Student: The target is the quinoprotein dehydrogenase-associated SoxYZ-like carrier from Rhodospirillales.

Target sequence: MPFSRFLTVLRTGLLAGLLAGPVLAGPAAAFEVPYKDFYDELKRFEPRPGTERLALRTSLRAKDRNAELGPVEMRILTADGPQPVPVDAKNAFALPLNPAWVEEGARIELNQDPERFEIRVQVGMKLDDPTRFSYADVVAAFGQFDAVIGKEAGFFAFAVPSAKVLRVQCGTGCTATLAGPKGESTIAADDRGRVNIPKERRLLKENPTITLSRPALWTSISTKDSGTRD

Starting binder sequence: GIKLWMAEPGIFIVDLPGYSEEEAEELFRMRYNQLASFLSVLYMIEPDDGENFRYIIEVEQLGPRRWRITVIKENLN

Predicted starting complex, target first:
């Protein structure tokens, strides 16, 4: 029988790596994973031509989306000593991508069990001015997002949904004023503190200037409708 | 040529009639690996909406140069 059937189960995770056991045991357990595991995942999102309008926000989230991860502490154990990696209150971080650390077998030390979390990446629009941008800039960022996702999907690109909304994290009570040729309108932040700016033909045509009542902390592009709580 | 279409949501047919069986198998493996890599990227960037899931790829060979790929987003909640 020339025909075959097989299954592949995909699960993204630094957690394919086994714990080496605690190396720097303090009052809380210390954990280590190979630096290469983080490097390989994050290098996939390295800037390339045609992504100049996009920005990445990388964070650690609990694998159980209904659980809390708690504050994460991270440092890179290199041949020249530990290198701290700042991790903010939302567990976002910027990992230096250094191929020499891959070659030397550097480790990442964590204060939490790596089996409990995974890397999340949010792709958003790069903001030169965190309070003011044009709708045309939003559409251009959507275009770059769709193009890079389509290239990544390759042969399967025809089945990939397109960008539909820019979610601007600017905090509870934040508003965006859209000032166009025919007047102004406003969009209030949702209960997660995000102003959701939808892809709409009318807004493209009017090309409003968008002014936020507070500076954006970050943005993310979503392929889901603007009402989805993602 | 290469023919790819989505027969149903999450079900793709890959048909490579313009190739030898050996060439078709190699090209299919390349397309499969591309899909698997892409789904892992989608998983990393998926919205945080409280949904626990994993992607499952099922492959069935339908003929010497023809395969069905089924992509399943399995709810783990």
């Amino acid at each position: 029988m020339p025909f075959s059937r097989f299954l592949t189960v995909l699960r993204t995770g630094l957690l394919a790596g086994l714990l080496a056991g605690p190396v720097l045991a303090g009052p809380a357990a210390a954990f280590e994973v190979p630096y290469k595991d983080f490097y390989d995942e994050l290098k996939r999102f390295e800037p390339r031509p045609g992504t100049e309008r996009l920005a990445l926000r990388t964070s650690l989230r609990a694998k159980d989306r209904n659980a809390e991860l708690g504050p994460v502490e991270m440092r890179i154990l290199t041949a020249d000593g530990p290198q701290p990696v700042p991790v903010d209150a939302k567990n976002a971080f910027a990992l230096p991508l250094n191929p020499a650390w891959v070659e030397e077998g550097a480790r990442i030390e964590l204060n939490q069990d790596p089996e409990r979390f995974e890397i999340r990446v949010q792709v958003g629009m790069k903001l030169d001015d965190p309070t003011r941008f044009s709708y045309a800039d939003v559409v251009a960022a959507f275009g770059q997002f769709d193009a890079v996702i389509g290239k990544e999907a390759g042969f399967f690109a025809f089945a990939v949904p397109s960008a539909k909304v820019l979610r601007v994290q600017c905090g509870t009570g934040c508003t965006a004023t859209l000032a166009g040729p025919k007047g102004e309108s406003t969009i209030a932040a949702d209960d997660r503190g995000r102003v959701n700016i939808p892809k709409e033909r009318r807004l493209l045509k009017e090309n409003p200037t968008i002014t936020l009542s507070r500076p954006a902390l970050w943005t993310s592009i979503s392929t889901k409708d603007s009402g989805t709580r993602d | 040529g290469i023919k790819l279409w989505m027969a149903e949501p999450g079900i793709f047919i890959v048909d490579l009639p313009g190739y030898s069986e050996e060439e078709a198998e190699e090209l299919f493996r390349m397309r499969y690996n591309q899909l698997a890599s892409f789904l892992s990227v989608l998983y990393m960037i998926e919205p945080d909406d409280g949904e626990n899931f994993r992607y499952i790829i099922e492959v069935e060979q339908l003929g010497p140069r023809r395969w069905r790929i089924t992509v399943i987003k399995e709810n783990l909640n």

Tutor: All structures and binding changes here are computed by a model, not measured.

Student: The first design changes the binder's Pro47 to Ala. This loop proline rests against target Asp230, and its backbone hydrogen-bonds to target Arg65. What happens?

Tutor: The substitution is predicted to be tolerated, and the starting binder remains the parent, the design we build on. The alanine backbone bonds to target Arg61 instead, so the loop seems able to trade partners.

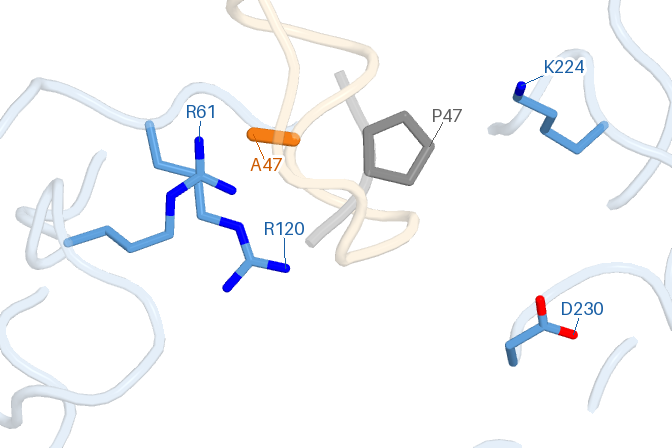
Binder Pro47 to Ala, with the old side chain gray, the new one orange, and target Arg61, Arg120, Lys224 and Asp230 blue. Here and below, any dashes link polar atoms that lie close in one sampled model; a bond that most other predictions lack is treated as absent in the text.

Student: What about Glu60 to Asp, in the binder's third strand? The glutamate only grazes target Ser4 and Arg5.

Tutor: Predicted affinity is about the same, so the parent stays. The shorter aspartate makes no lasting contact, but there was probably little to lose.

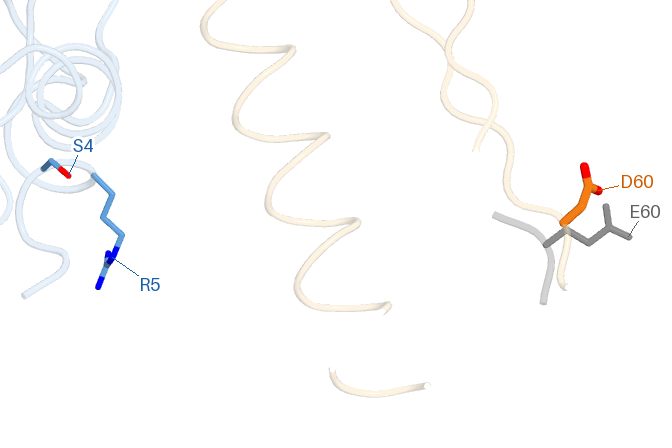
Binder Glu60 to Asp, beside target Ser4 and Arg5.

Student: And Gln61 to Leu? The glutamine lies against target Phe3 and pairs its backbone with target Ser4.

Tutor: The predicted effect is neutral, and the substitution is not kept. Leucine loses the Phe3 contact but preserves the backbone pairing, which may be what matters here.

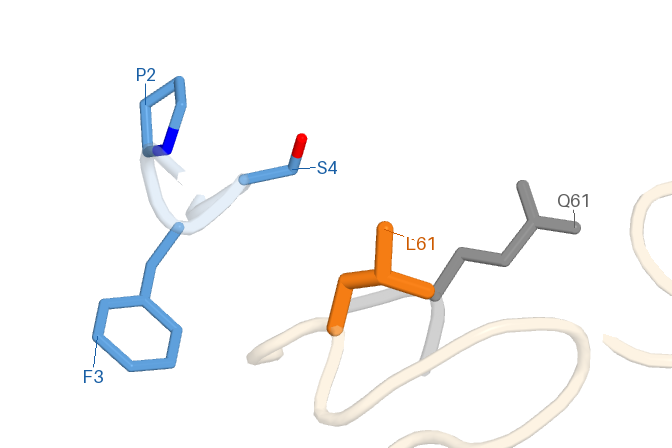
Binder Gln61 to Leu, with target Pro2, Phe3 and Ser4.

Student: In the same strand, Arg54 touches target Val9. How does Arg54 to Leu fare?

Tutor: It is about as likely to bind as the parent, by the model, and is set aside. Leucine touches target Val9 and also Arg11. The positive charge appears dispensable.

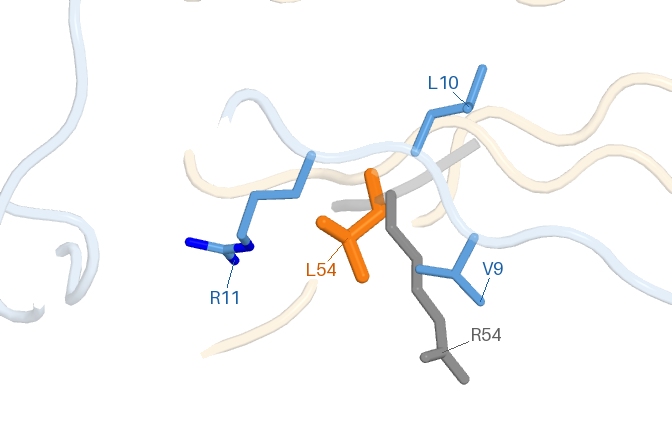
Binder Arg54 to Leu, near target Val9, Leu10 and Arg11.

Student: Suppose we combine Glu51 to Met, Arg54 to Lys and Gln61 to Leu. Glu51 brushes target Arg65, while the other two meet target Val9, Phe3 and Ser4 as before.

Tutor: Predicted binding hardly changes, and the parent stands. Met51 skims target Arg61, Lys54 still meets Val9, and Leu61 still pairs with Ser4. Keeping the strand pairing may be enough.

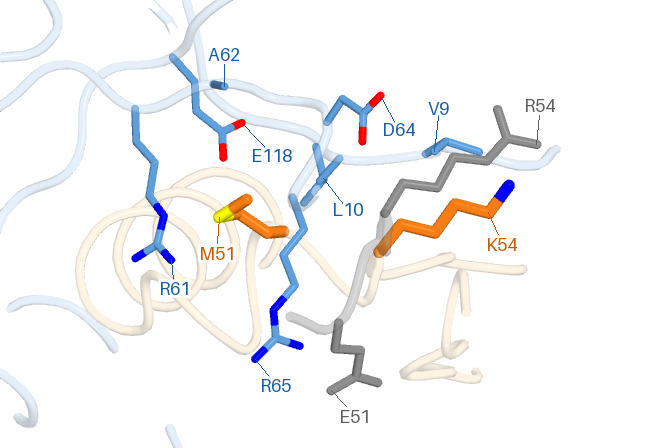
Binder Arg54 to Lys and Glu51 to Met, with target Val9, Arg61 and Arg65.

Student: How about Leu4 to Ala, Glu51 to Asn and Arg54 to Glu? Leu4 nestles against target Phe155, Phe156 and Phe158, Glu51 is near target Arg65, and Arg54 is on target Val9.

Tutor: The set is predicted to be tolerated, but is not adopted. Ala4 keeps only Phe155, while Asn51 and Glu54 retain their predecessors' contacts. Perhaps other binder residues, such as Phe12, cover those target rings well enough.

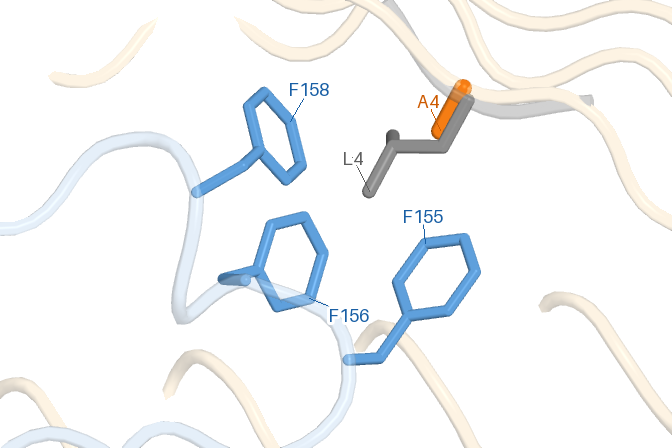
Binder Leu4 to Ala, with target Phe155, Phe156 and Phe158.

Student: In the binder's helix, Leu39 sits against target Leu10. What does Leu39 to Asn do?

Tutor: Predicted affinity decreases sharply, and the design is dropped. The model cannot place the binder with confidence, so there are no new contacts to interpret. A likely reason is that a polar amide sheds water at a cost and finds no hydrogen-bond partner in a greasy spot.

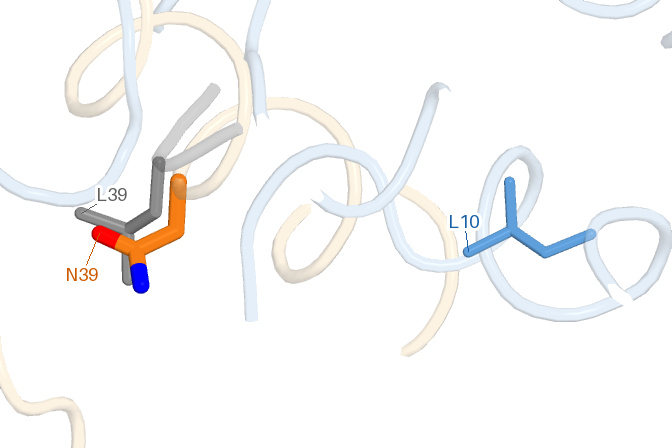
Binder Leu39 to Asn, beside target Leu10.

Student: Further along the helix, Val41 touches target Phe45 and Glu152. What about Val41 to Phe?

Tutor: Predicted binding is stronger, and this becomes the parent. The ring keeps both contacts and reaches target Arg44 and Ile149, although binder Ser40 loses its hydrogen bond to Arg44. Phenylalanine probably fills room between the target's helices that valine left open.

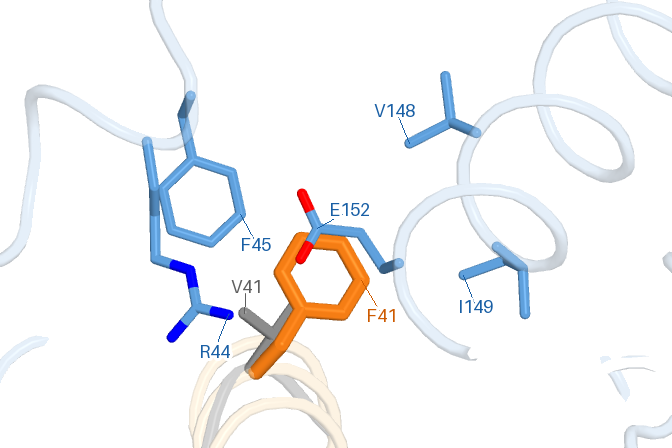
Binder Val41 to Phe, among target Arg44, Phe45, Val148, Ile149 and Glu152.

Student: Now Arg31 to Glu, Phe53 to Lys and Lys73 to Glu. Arg31 leans on target Phe155, Phe53 has no regular partner, and Lys73 is near the like-charged target Lys224.

Tutor: The predicted effect is negative, so the Phe41 parent stays. The binder shifts on the target. Glu31 still meets Phe155 and Glu73 has no stable contact, but Lys53 now approaches Lys224. That repulsion could contribute, as could losing a ring that supports the binder's fold; the substitutions cannot be judged separately.

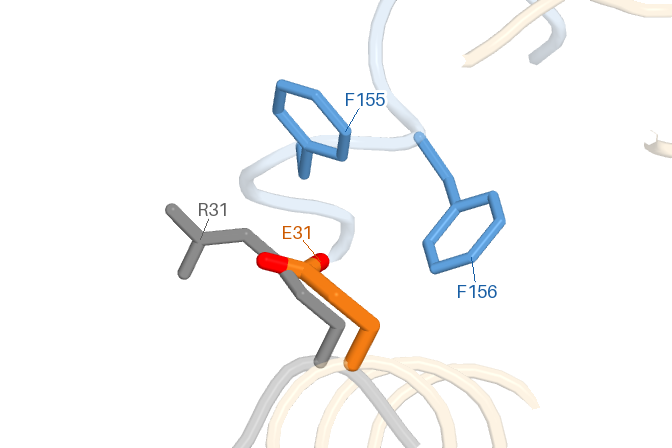
Binder Arg31 to Glu, with target Phe155 and Phe156.

Student: What of Met44 to Phe? The methionine contacts target Glu41, Phe45 and Ile119, and pairs its backbone with target Val121.

Tutor: This design is less likely to bind, by the model, and is discarded. Phenylalanine keeps all those contacts and adds target Thr12, so the contacts alone don't explain the result. The site may suit a flexible chain better than a rigid ring.

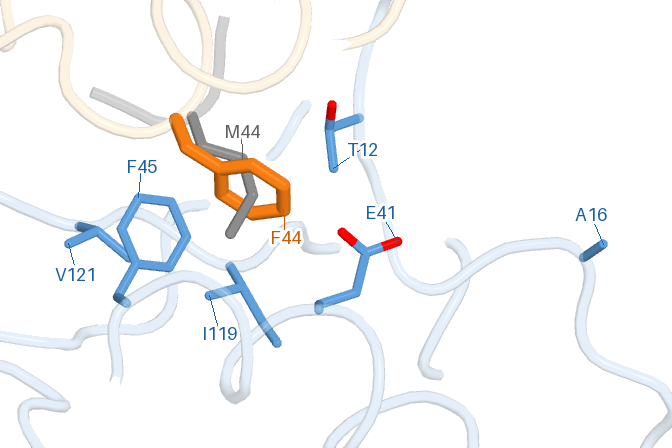
Binder Met44 to Phe, with target Thr12, Glu41, Phe45, Ile119 and Val121.

Student: In this parent, Pro47 only skims target Arg120, Ser222 and Asp230. And with Pro47 to Thr?

Tutor: Predicted affinity holds steady, and proline stays. The threonine backbone bonds to target Arg120, but as with alanine, the loop seems indifferent to the side chain.

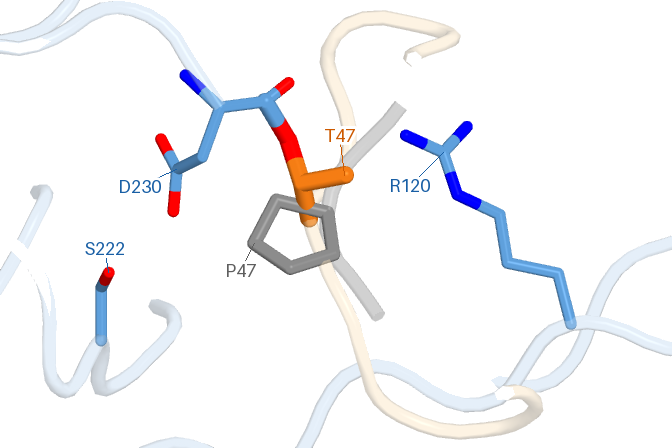
Binder Pro47 to Thr, near target Arg120, Ser222 and Asp230.

Student: Phe38, in the helix, lies against target Ile149, Glu152, Ala153 and Val160. How does Phe38 to Leu do?

Tutor: It is predicted to be tolerated, without displacing the parent. Leucine gives up only Ile149, which binder Leu42 now touches. The neighbour may compensate for the smaller side chain.

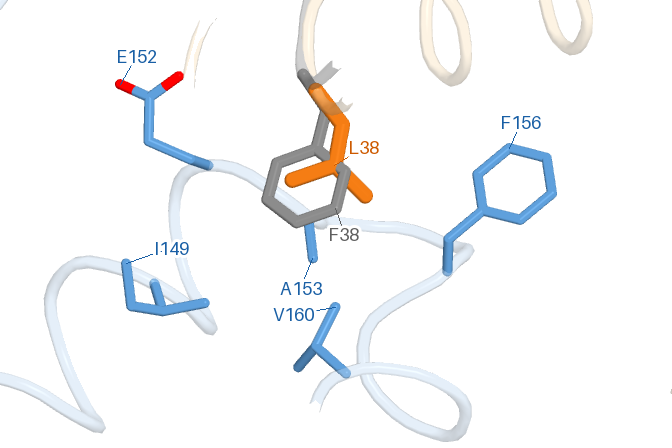
Binder Phe38 to Leu, with target Ile149, Glu152, Ala153 and Val160.

Student: And Gln34 to Asn? Here the glutamine makes only glancing contact with target Phe155.

Tutor: Predicted affinity increases, and Asn34 joins Phe41 in the new parent. Asparagine settles against Phe155 and hydrogen-bonds to the backbone of target Ala153 and Phe155. Binder Arg31 also reaches target Phe156, though binder Ile2 leaves Phe155. The shorter chain seems to hold its amide at a better distance from the target's backbone.

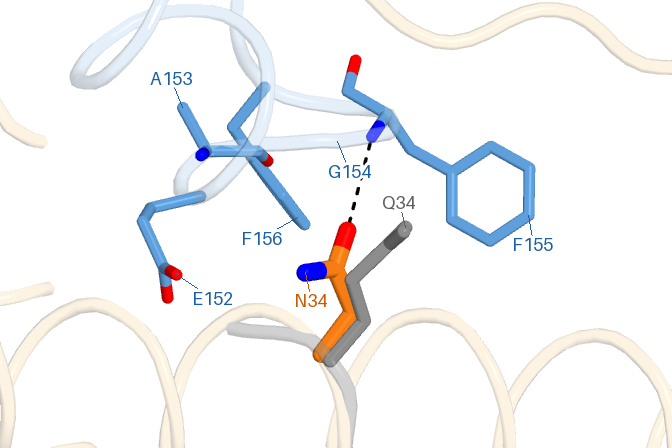
Binder Gln34 to Asn, beside target Glu152, Ala153, Gly154, Phe155 and Phe156.

Student: Consider Trp5 to Val, Tyr43 to Lys and Glu51 to Tyr. Trp5 grazes target Phe158, and Glu51 target Arg65. Tyr43 lies on target Glu118 and hydrogen-bonds to it, while its backbone bonds to target Arg61.

Tutor: Predicted binding is weaker, and none is kept. Val5 and Tyr51 remain marginal. Lys43 keeps the backbone bond and forms a salt bridge with Glu118, while binder Asn34 loses its bond to target Ala153. An ion pair may not replace tyrosine's broad surface, but the other substitutions could equally be responsible.

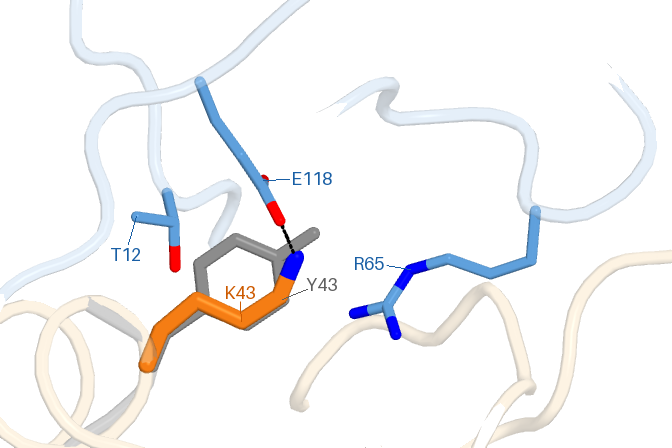
Binder Tyr43 to Lys, with target Thr12, Arg65 and Glu118.

Student: What about Phe12 to Leu, Tyr43 to Ser and Glu46 to Trp? Phe12 meets target Phe156, Phe158 and Ala159, and Tyr43 engages target Glu118 and Arg61. Glu46 also bonds to Arg61 through its backbone, and has a salt bridge with target Lys224.

Tutor: The combination is predicted to be severely damaging, and the parent stays. Leu12 keeps only Phe156, Ser43 has no lasting partner, and Trp46 merely brushes target Thr223 and Lys224. Binder Asn34 also loses its bonds to the target's backbone. The losses probably add up, though their shares are unknown.

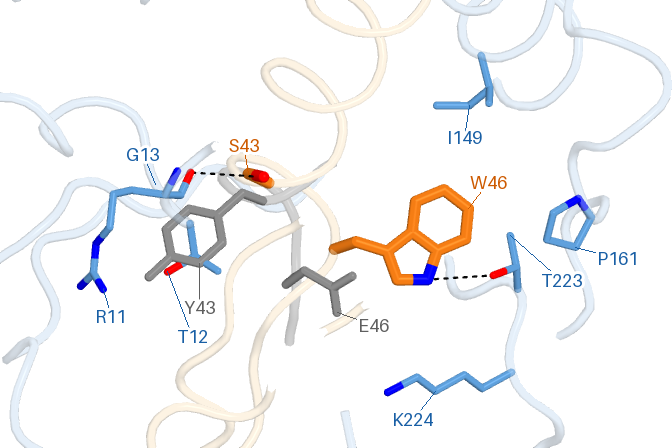
Binder Glu46 to Trp and Tyr43 to Ser, with target Arg11, Thr12, Thr223 and Lys224.

Student: Take Arg31 to Ile, Ser37 to Asn and Phe38 to Leu. Arg31 rests on target Phe155 and Phe156. Ser37 bonds to target Arg44 through both backbone and side chain, and Phe38 covers target Ile149, Glu152, Ala153 and Val160.

Tutor: Together they are predicted to be advantageous, and all enter the parent. Ile31 stays on both rings, Asn37 keeps only the backbone bond, and Leu38 again lets go of Ile149. Binder Phe41, Leu42 and Ile45 gain target Val148, Ile149 and Val123, respectively, while some hydrogen bonds to target Arg61 and Asp64 disappear. The helix may seat more snugly. Leu38 alone was neutral in an earlier parent, and no single substitution can take the credit.

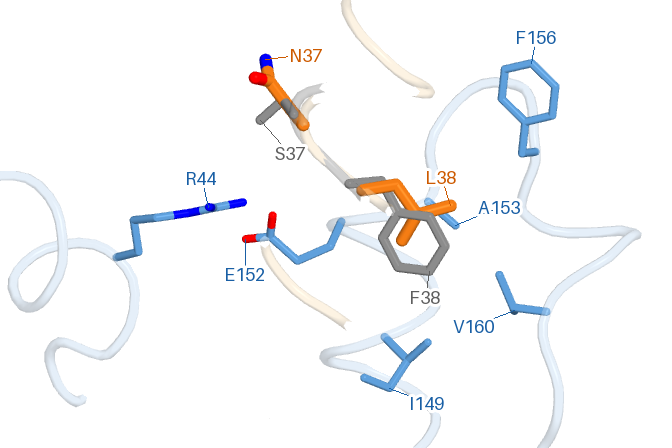
Binder Phe38 to Leu and Ser37 to Asn, with target Arg44, Ile149, Glu152, Ala153 and Val160.

Student: And Leu62 to Glu, where the leucine just brushes target Phe3?

Tutor: The predicted effect is negligible, so leucine stays. Glutamate touches Phe3 just as lightly, suggesting that this position is peripheral.

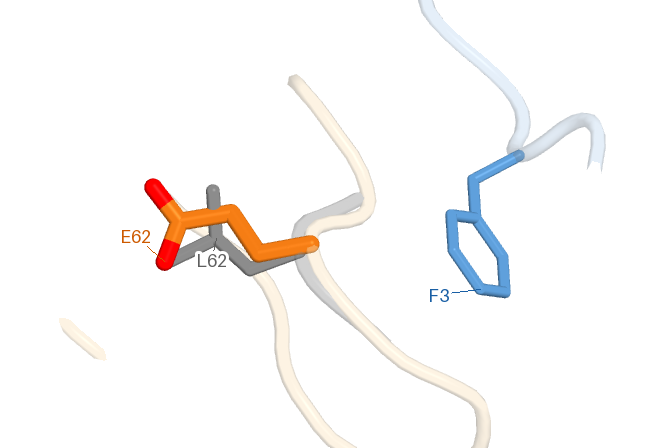
Binder Leu62 to Glu, near target Phe3.

Student: Which design is best overall?

Tutor: The one carrying Arg31 to Ile, Gln34 to Asn, Ser37 to Asn, Phe38 to Leu and Val41 to Phe, all in the helix. Its predicted binding is far stronger than the starting binder's, and the model is confident of the interface.

Final binder sequence: GIKLWMAEPGIFIVDLPGYSEEEAEELFRMIYNNLANLLSFLYMIEPDDGENFRYIIEVEQLGPRRWRITVIKENLN

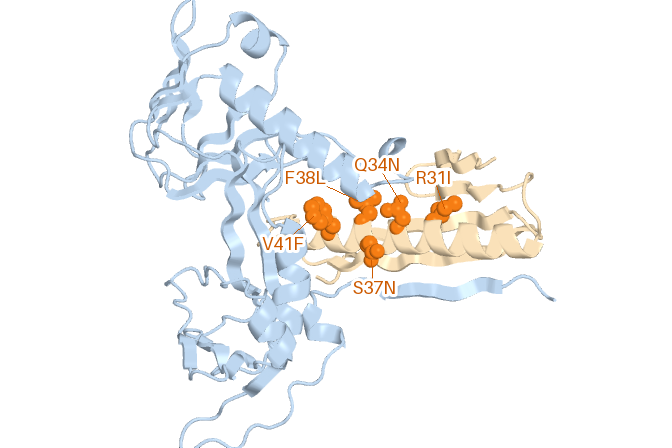
The final complex, with the target pale blue, the binder pale orange and the side chains that differ from the start as orange spheres.

Student: So what does this target want from a binder?

Tutor: The predictions favor a largely hydrophobic helix beside a strand that pairs with the target's own. In the helix, they favor leucine at binder position 39 against target Leu10, an aromatic ring at 41 between target Phe45 and Ile149, and flexible methionine at 44 by target Ile119. Either leucine or phenylalanine serves at 38. A short amide at 34 reaches the backbone around target Phe155, while the best design covers target Phe155, Phe156 and Phe158 with Leu4, Phe12 and Ile31.

Binder Tyr55, Ile57, Val59 and Gln61 pair their backbones with target Leu10, Thr8, Phe6 and Ser4. The side chains tried at binder positions 47, 54, 60, 61 and 62 make little predicted difference.

The predictions argue against a polar residue at 39 or a rigid ring at 44. Less certainly, since the evidence comes from combined substitutions, they favor keeping binder Phe12, Tyr43 by target Glu118 and Glu46 by target Lys224, and avoiding new positive charge near that lysine.